An aspartate flanked by exposed backbone marks the site on this target, a response regulatory domain-containing protein from Actinomycetota. The binder is a nanobody.

Target sequence: MATILLAGVDVFFRGKLEGLLPGHHLITADNIDPPDLVICDVSRIEPEEVADAYPDVPILGFTNHTDTAGLRRAHTAGFDQVIAKSAIDDRAKELVDQLLASVD

Starting binder: QVQLVESGGGMVQPGGSLRLSCAASGFIFSEAIMSWVRRAPGKGPEWVSTIRRSEKYKNYADSVKGRFTISRDNAKNTLYLQMNSLKPEDTALYYCAAYDKYVGQYHWGQGTQVTVSS

Co-folded model of the target and the binder:
């Protein structure tokens, strides 16, 4: 069980992620303890701010598949994985498990 | 006055290696997100690699993964890119980029040319 911060994630994708990640604690507000992982909607929040605020935490980004500039910006900001919104159902759980397992 | 100065480019045969350096000044290097971006002739910018201010988190474009290694030396304010097993498709102008959170902007270097041809 990990604490996962949702940054810039709207109600629709929050509900989707809650269904996909039932073994984890999803939060939308920062607290004293850092999260174990951040999931970020690159289309709604500046990826550089997320990467700076959580320098020692893995970050999974998502955006529209047509948003090639957003994908590049998220990679340039240092996100560990970035996927299309259409891939969330198929890949979100696997990527979250992989990113949490690689924390060392 | 912010400066990013890339060096280490040149001509090399396929299969060769080069080490790029980027010397930084005028901003707090140790807190910056540092990246390499390349531009091949007639193409738009292509992200190559990023290292966050925590060296633990490094990421690479699929086209270079396993061949390129990004690193930083905060004591020397220098970013590096070790480029091994070079291919003709790696031919490009390689730029150093820094995200400076205190101004909310990227700083860019002038680039160093890498040419891979037989």
């Amino acid at each position: 069980m990990a604490t996962i911060l949702l940054a810039g994630v709207d109600v629709f994708f929050r509900g989707k992620l809650e269904g996909l990640l039932p073994g984890h604690h999803l939060i939308t507000a920062d607290n004293i303890d850092p999260p174990d992982l951040v999931i970020c909607d690159v289309s709604r929040i500046e990826p550089e701010e997320v990467a700076d605020a959580y320098p020692d935490v893995p970050i999974l980004g998502f955006t529209n598949h047509t948003d090639t500039a957003g994908l590049r910006r998220a990679h340039t900001a240092g996100f560990d994985q970035v996927i299309a919104k259409s891939a969330i159902d198929d890949r979100a759980k696997e990527l979250v498990d992989q990113l949490l397992a690689s924390v060392d | 006055q912010v400066q990013l100065v890339e060096s280490g480019g040149g001509m090399v045969q396929p299969g060769g290696s080069l080490r790029l350096s980027c010397a930084a000044s005028g901003f707090i290097f140790s807190e910056a997100i540092m990246s390499w971006v390349r531009r091949a002739p007639g193409k738009g910018p292509e992200w190559v690699s990023t290292i966050r201010r925590s060296e633990k988190y490094k990421n690479y474009a699929d086209s270079v993964k396993g061949r390129f290694t990004i690193s930083r030396d905060n004591a020397k304010n220098t970013l590096y890119l070790q480029m091994n097993s070079l291919k003709p498709e790696d031919t490009a102008l390689y730029y150093c980029a820094a995200y400076d959170k205190y101004v909310g902007q990227y700083h860019w270097g002038q680039g160093t040319q890498v040419t891979v041809s037989s």

Numbering runs sequentially along each chain and follows no antibody scheme. The aspartate is target D80, which initially pairs with binder R52 in CDR2. The site also includes the acidic target residues E48, D52 and D56 and the stretch from H75 to G78.

All structures and binding changes here are computed predictions, not measurements. Each candidate is built from and compared with the reference, the best design so far.

## Candidate 1

Q: Does I33T hurt binding?

A: No, predicted binding is essentially unchanged. In CDR1, I33 rests against target E48 and A77. The smaller threonine keeps only A77, suggesting that this contact with E48 is dispensable. The starting design remains the reference.

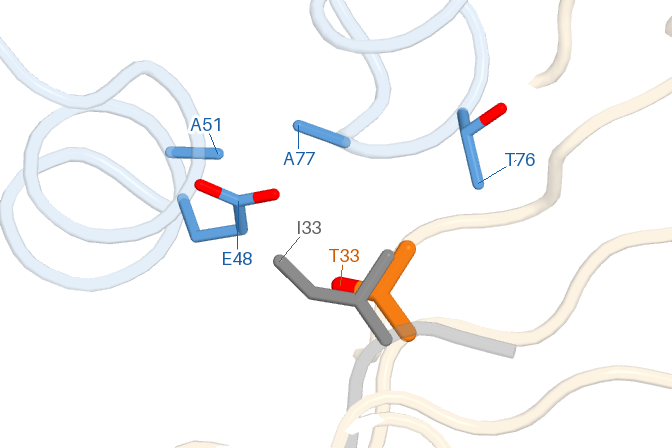
I33T beside target E48 and A77, with the old side chain gray, the new one orange and target residues blue. Each close-up shows one of several predicted models, with close polar atoms joined by dashes; the description keeps to bonds found in a majority of the models.

## Candidate 2

Q: With R52F+R53F+S54I+K56R, does the binder hold the target any differently?

A: Yes, its predicted hold is far weaker. In CDR2, R52 and R53 form salt bridges with target D80 and D52, while S54 hydrogen-bonds to target D56. The candidate cannot be placed reliably, plausibly because hydrophobic side chains leave these acids without partners.

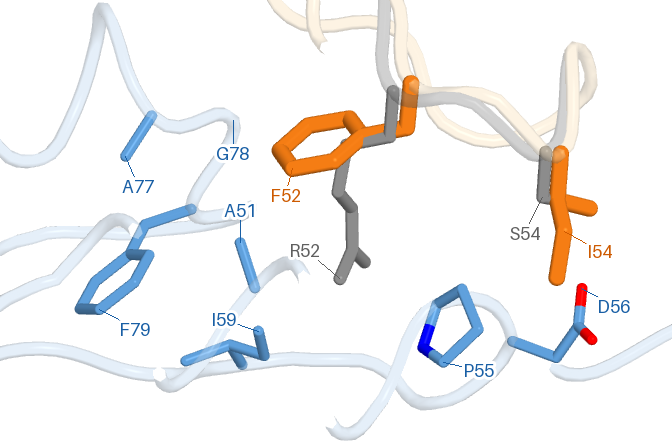
R52F+S54I overlaid on the reference pose, near target P55, D56 and G78.

## Candidate 3

Q: Is the binder improved by S35R+T50I+S54T+K56Y?

A: It appears not; predicted binding worsens sharply. Binder S35 and T50 hydrogen-bond to the target backbone at T76, and binder K56 pairs with target D104. No dependable complex emerges. Crowding near T76 or the lost charge pair could contribute.

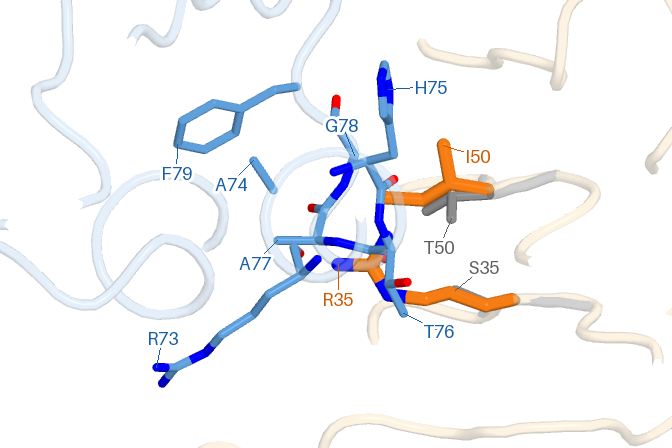
S35R+T50I overlaid on the reference pose, near target H75 and T76.

## Candidate 4

Q: Is T50R a gain or a loss for binding?

A: A large predicted loss. In CDR2, T50 fits against target T76 and G78 and hydrogen-bonds to the backbone of H75 and T76. Arginine alone leaves the binding mode uncertain, probably because it is too long for this close approach.

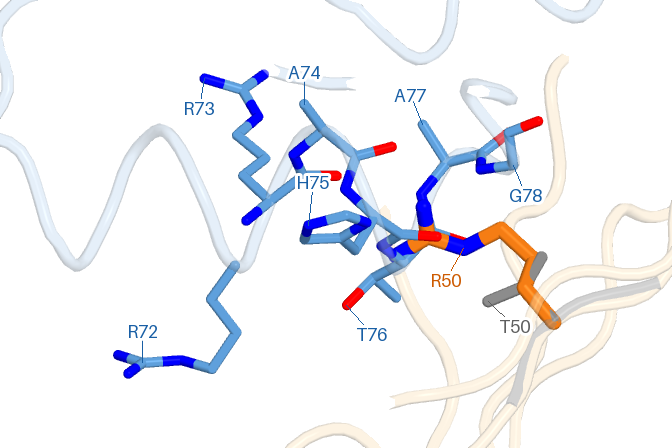
T50R overlaid on the reference pose, near target H75, T76 and G78.

## Candidate 5

Q: Does S35R+R52L+Y57F+K101Y gain or lose affinity?

A: It is predicted to lose a great deal, and its placement is unreliable. Leucine and tyrosine cannot reproduce the salt bridges from binder R52 and K101 to target D80 and D52. That is a plausible cause, although added bulk at binder position 35 may matter too.

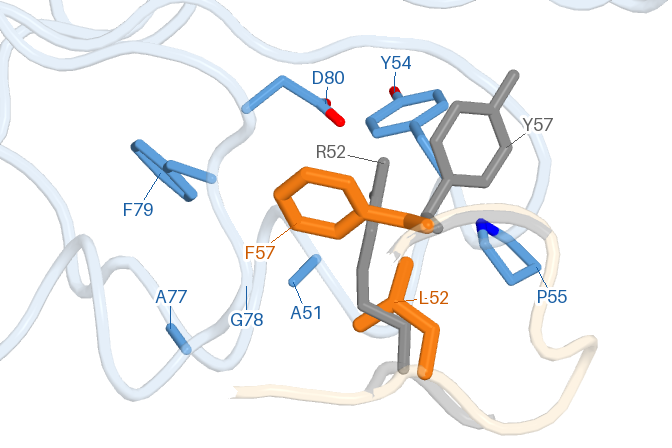
R52L+Y57F overlaid on the reference pose, near target P55, G78 and D80.

## Candidate 6

Q: What is the net effect of R52V+R53W+S54N+K101Y?

A: A large net loss in modelled binding. Three positive binder residues that pair with target D80 or D52 become neutral, and no convincing arrangement results. The acidic surface probably needs some of that charge.

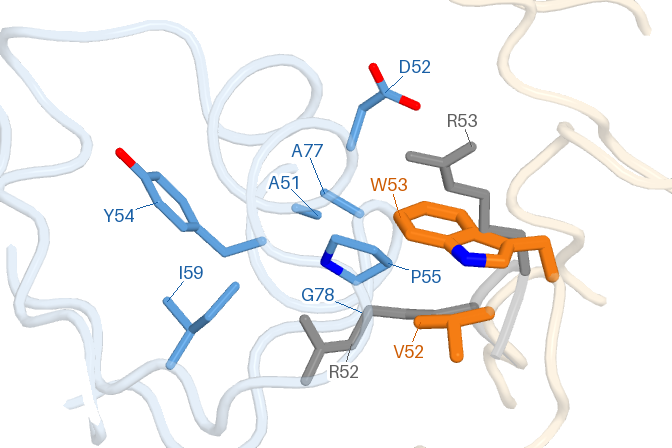
R52V+R53W overlaid on the reference pose, near target D52, P55 and G78.

## Candidate 7

Q: Does T50E+S54Y+K56F+Y57H hurt binding?

A: Yes, predicted binding suffers badly. All four original CDR2 residues make hydrogen bonds, reaching target H75, T76, D56 and D104 between them. The new contacts are unresolved, but a glutamate facing backbone carbonyls on an already acidic target seems a poor match.

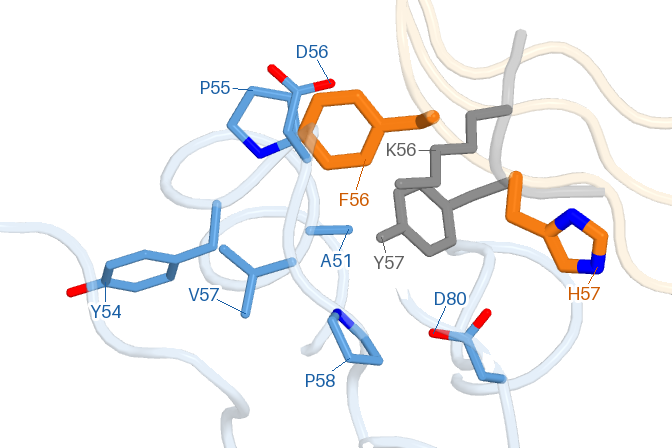
K56F+Y57H overlaid on the reference pose, near target D56, V57 and P58.

## Candidate 8

Q: If we swap in I33V+R52K+S54N+Y57L, does the binder's hold change?

A: Not really; the predicted hold is about the same. K52 keeps the salt bridge to target D80 and the backbone bonds to V57 and G78, so lysine seems a workable substitute. Binder V33, N54 and L57 only graze the target. Binder S35 and T50 lose their bonds to target T76, perhaps offset by gains such as a salt bridge from binder R53 to target D56. The reference is still the starting design.

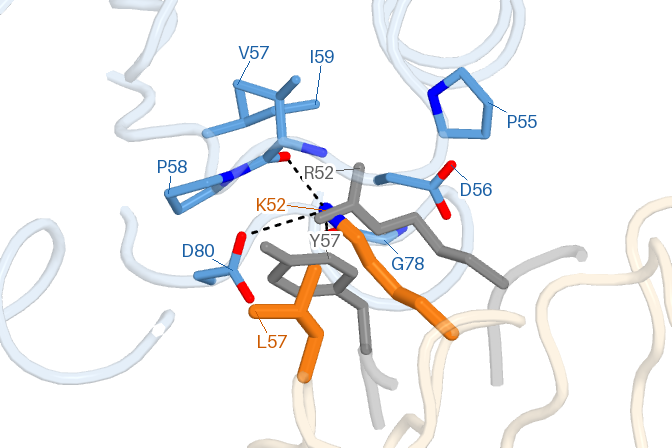
R52K+Y57L near target V57, G78 and D80.

## Candidate 9

Q: Is the binder improved by R52H+R53E+Y57N+Y99P?

A: Apparently not; computed binding is far worse, with no trustworthy pose. Histidine, short and mostly neutral, is unlikely to keep the bridge to target D80, and binder E53 may repel target D52. Proline also removes the CDR3 ring that lies against target E48.

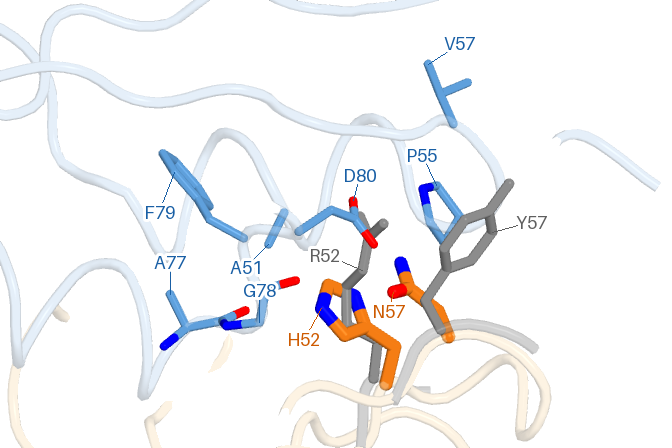
R52H+Y57N overlaid on the reference pose, near target V57, G78 and D80.

## Candidate 10

Q: Would you call S35L+T50H+Y57F+K101Y a gain or a loss?

A: A heavy predicted loss. Although binder R52 remains, the docking is uncertain. The small hydroxyl residues beside target T76 become bulky, and the lysine paired with target D52 disappears. Crowding would fit the T50R result, but no substitution is isolated here.

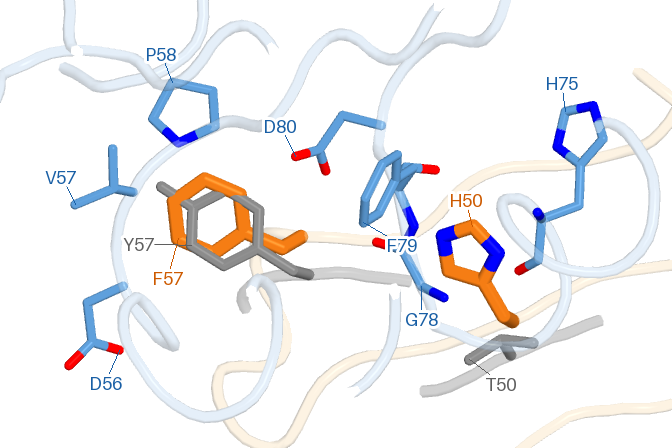
T50H+Y57F near target P58, H75 and G78.

## Candidate 11

Q: Does S54N gain or lose affinity?

A: It gains predicted affinity. In CDR2, S54 touches target P55 and D56 and hydrogen-bonds to D56. Asparagine, whose amide can donate to a carboxylate, keeps that bond but loses the packing, so these contacts do not explain the gain. S54N enters the reference.

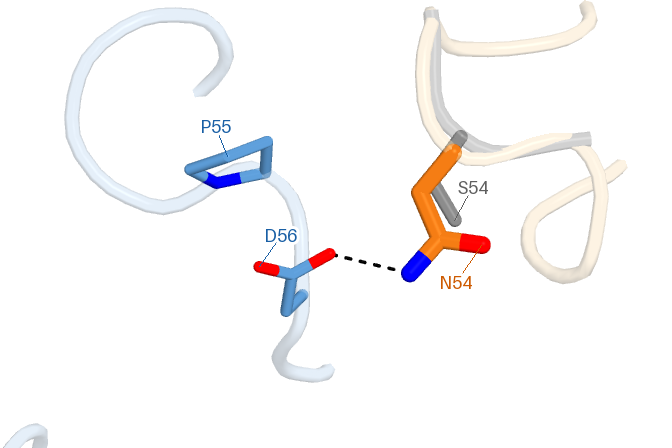
S54N beside target P55 and D56.

## Candidate 12

Q: What is the net effect of N54S+Y57L+K101R+Y106D?

A: A steep net loss in predicted binding, leaving the interface undefined. Besides undoing S54N, the candidate replaces Y106 in CDR3, which hydrogen-bonds to target E48 and leans on T76. An aspartate there may repel E48.

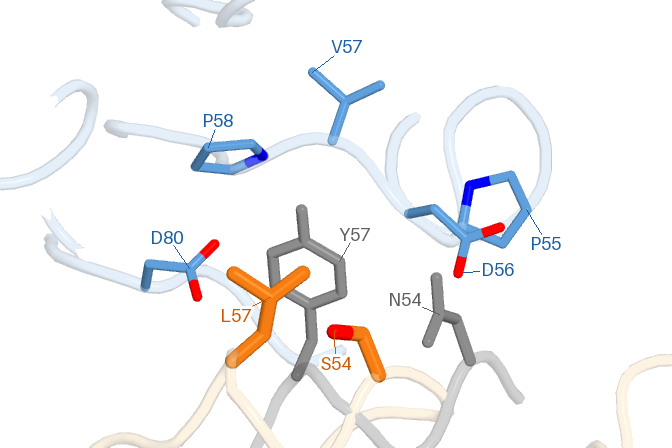
N54S+Y57L near target P55, D56 and P58.

## Candidate 13

Q: Does I33V+N54E+N59R+Y106L hurt binding?

A: Yes, modelled binding falls greatly. In the reference, N54 hydrogen-bonds to target D56, binder N59 to the target backbone at F79 and D80, and binder Y106 to target E48. No reliable structure shows the replacements, but glutamate could repel D56, arginine may fit poorly, and leucine has no hydroxyl to offer E48.

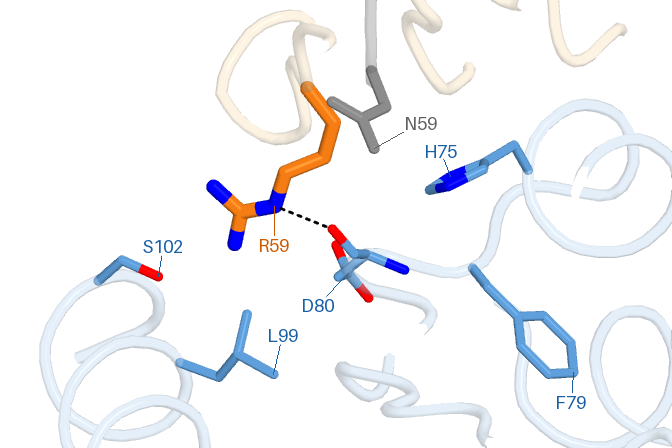
N59R near target H75, F79 and D80.

## Candidate 14

Q: With I33V+Y57L+G104K+Y106H, does the binder hold on any differently?

A: Yes, it is predicted to hold far better. Binder G104 has no steady contact, whereas K104 forms a salt bridge with target D52. Binder H106 preserves the hydrogen bond to target E48, and V33 touches target G78 as well as A77. Binder L57 gives up tyrosine's backbone bond to target D56 and settles against P58, D80 and V103.

Elsewhere, framework V37 and P45 engage target R72, while binder S35 and T50 lose their bonds to target T76. The added charge plausibly helps, but its share cannot be separated. All four substitutions join the reference.

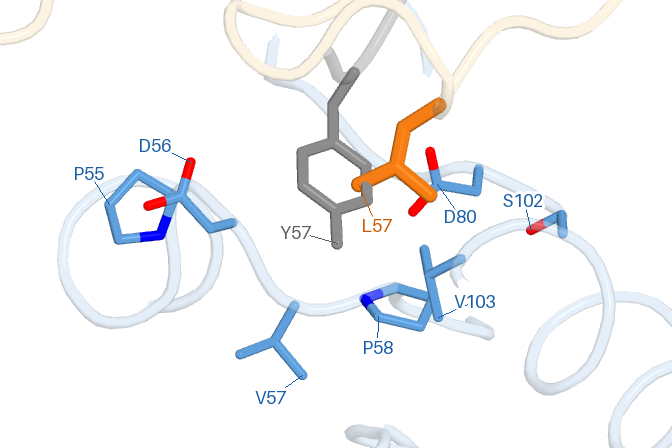
Y57L near target P58, D80 and V103.

## Candidate 15

Q: Is the binder improved by V33S+R52H+N59Y+Y99L?

A: It appears not; predicted binding drops severely, and the complex is poorly defined. The substitutions remove the arginine paired with target D80, the asparagine bonded to target D80 and Q81, and the tyrosine bonded to target D52. Losing these polar partners together is a likely cause.

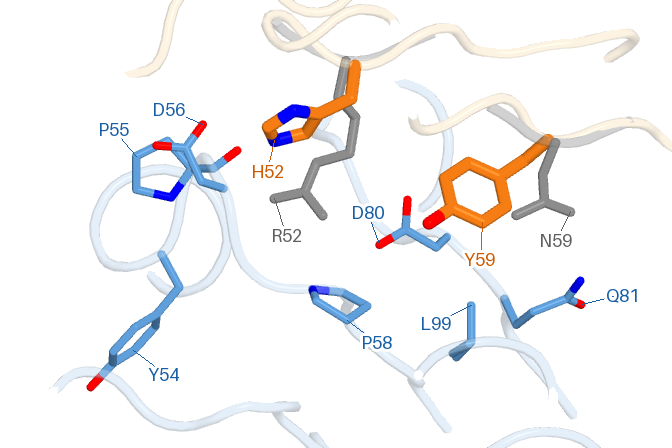
R52H+N59Y overlaid on the reference pose, near target P55, D80 and Q81.

## Candidate 16

Q: Is V33T+R52K+Y99R+K101H a gain or a loss?

A: A predicted gain. R99 replaces tyrosine's hydrogen bond to target D52 with a salt bridge and still lies against E48 and A77. Binder H101 hydrogen-bonds to target D52 and adds packing against A51 and P55. Binder K52 keeps the bridge to target D80, while T33 makes only glancing contact. Binder K104 loses its bridge, so CDR3 may simply engage target D52 better through other residues. All four substitutions carry forward.

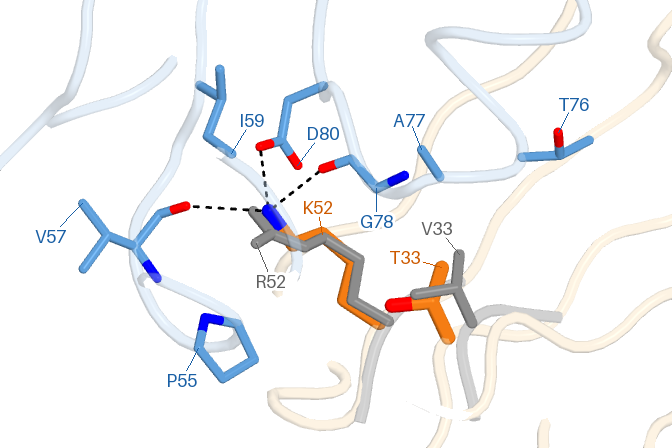
V33T+R52K near target V57, A77, G78 and D80.

## Candidate 17

Q: Does K52N gain or lose affinity?

A: It loses much of its predicted affinity and has no credible placement. Binder K52 reaches both target D80 and the backbone of V57 and G78. Asparagine is shorter and neutral, so this single substitution suggests that charge, reach or both are needed.

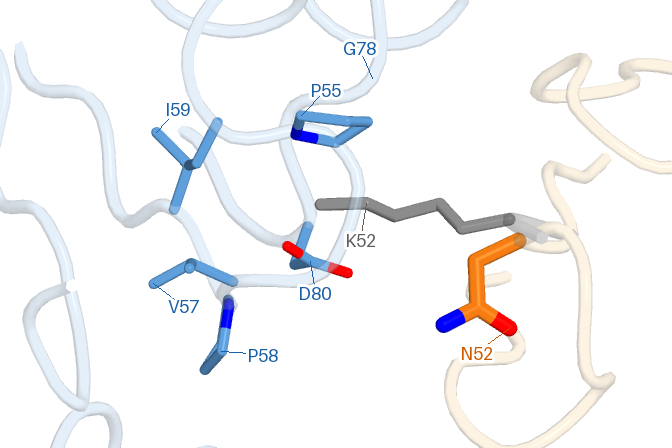
K52N overlaid on the reference pose, near target V57, G78 and D80.

## Candidate 18

Q: What is the net effect of K52R?

A: Essentially none is predicted. Arginine keeps lysine's contacts and adds bonds to the target backbone at Y54 and P55. Those extras apparently matter little once a long, positive side chain meets target D80. The reference keeps K52.

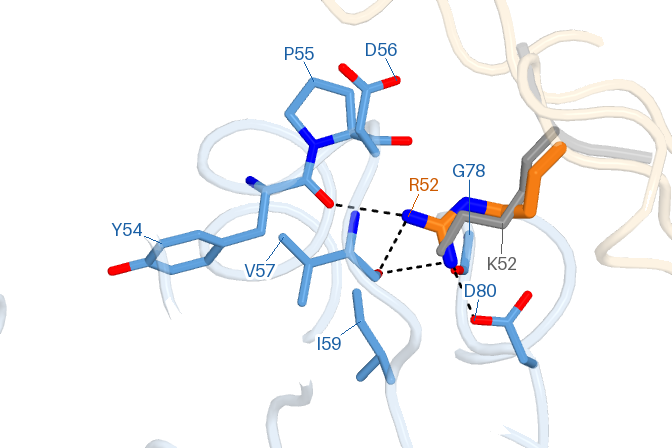
K52R near target Y54, P55 and D80.

## Candidate 19

Q: Does R99G hurt binding?

A: Yes, predicted binding is far weaker, with no settled pose. Glycine removes the side chain that bridges to target D52 and rests against E48 and A77, and it may also loosen CDR3. Since tyrosine serves here in earlier references, lost bulk may matter as well as charge. R99 stays.

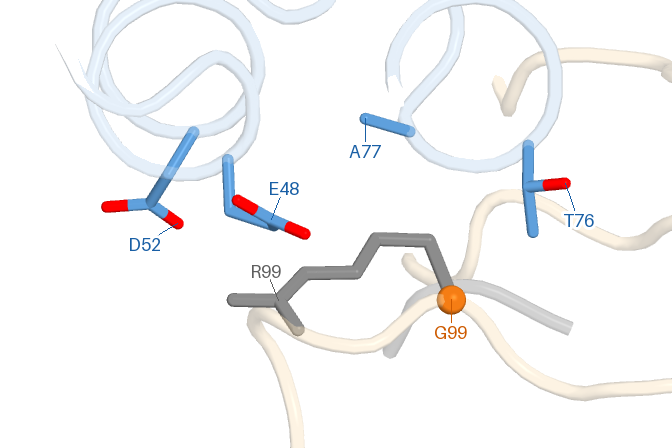
R99G near target E48, D52 and A77.

## What this target wants

The best design is candidate 16, predicted to bind far better than the start. It carries I33T+R52K+S54N+Y57L+Y99R+K101H+G104K+Y106H.

Final binder: QVQLVESGGGMVQPGGSLRLSCAASGFIFSEATMSWVRRAPGKGPEWVSTIKRNEKLKNYADSVKGRFTISRDNAKNTLYLQMNSLKPEDTALYYCAARDHYVKQHHWGQGTQVTVSS

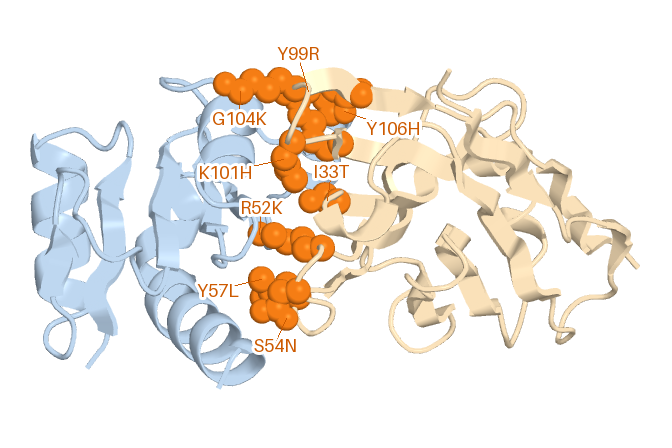
The final complex, with the target pale blue, the binder pale orange and side chains that differ from the start as orange spheres.

The predictions favor a long, positive side chain at binder position 52, either lysine or arginine, to meet target D80 and the nearby backbone. They also favor positive or hydrogen-bonding partners for the other acids: binder R53 for target D56, binder R99 and H101 for target D52, and histidine or tyrosine at binder position 106 for target E48. Asparagine is preferred to serine at binder position 54, for unclear reasons.

Around these, the favored design keeps binder S35 and T50 small beside target T76 and H75, and binder N59 bonded to the target backbone at D80. Binder L57 supplies nonpolar contact with target P58 and V103, while framework V37, P45 and W47 gather around target R72.

The clearest things to avoid, each a large predicted loss alone, are arginine at binder position 50, asparagine at 52 and glycine at 99. Acidic residues facing the target's acids and bulky residues at binder position 35 also look unfavorable, though that evidence comes only from combined substitutions.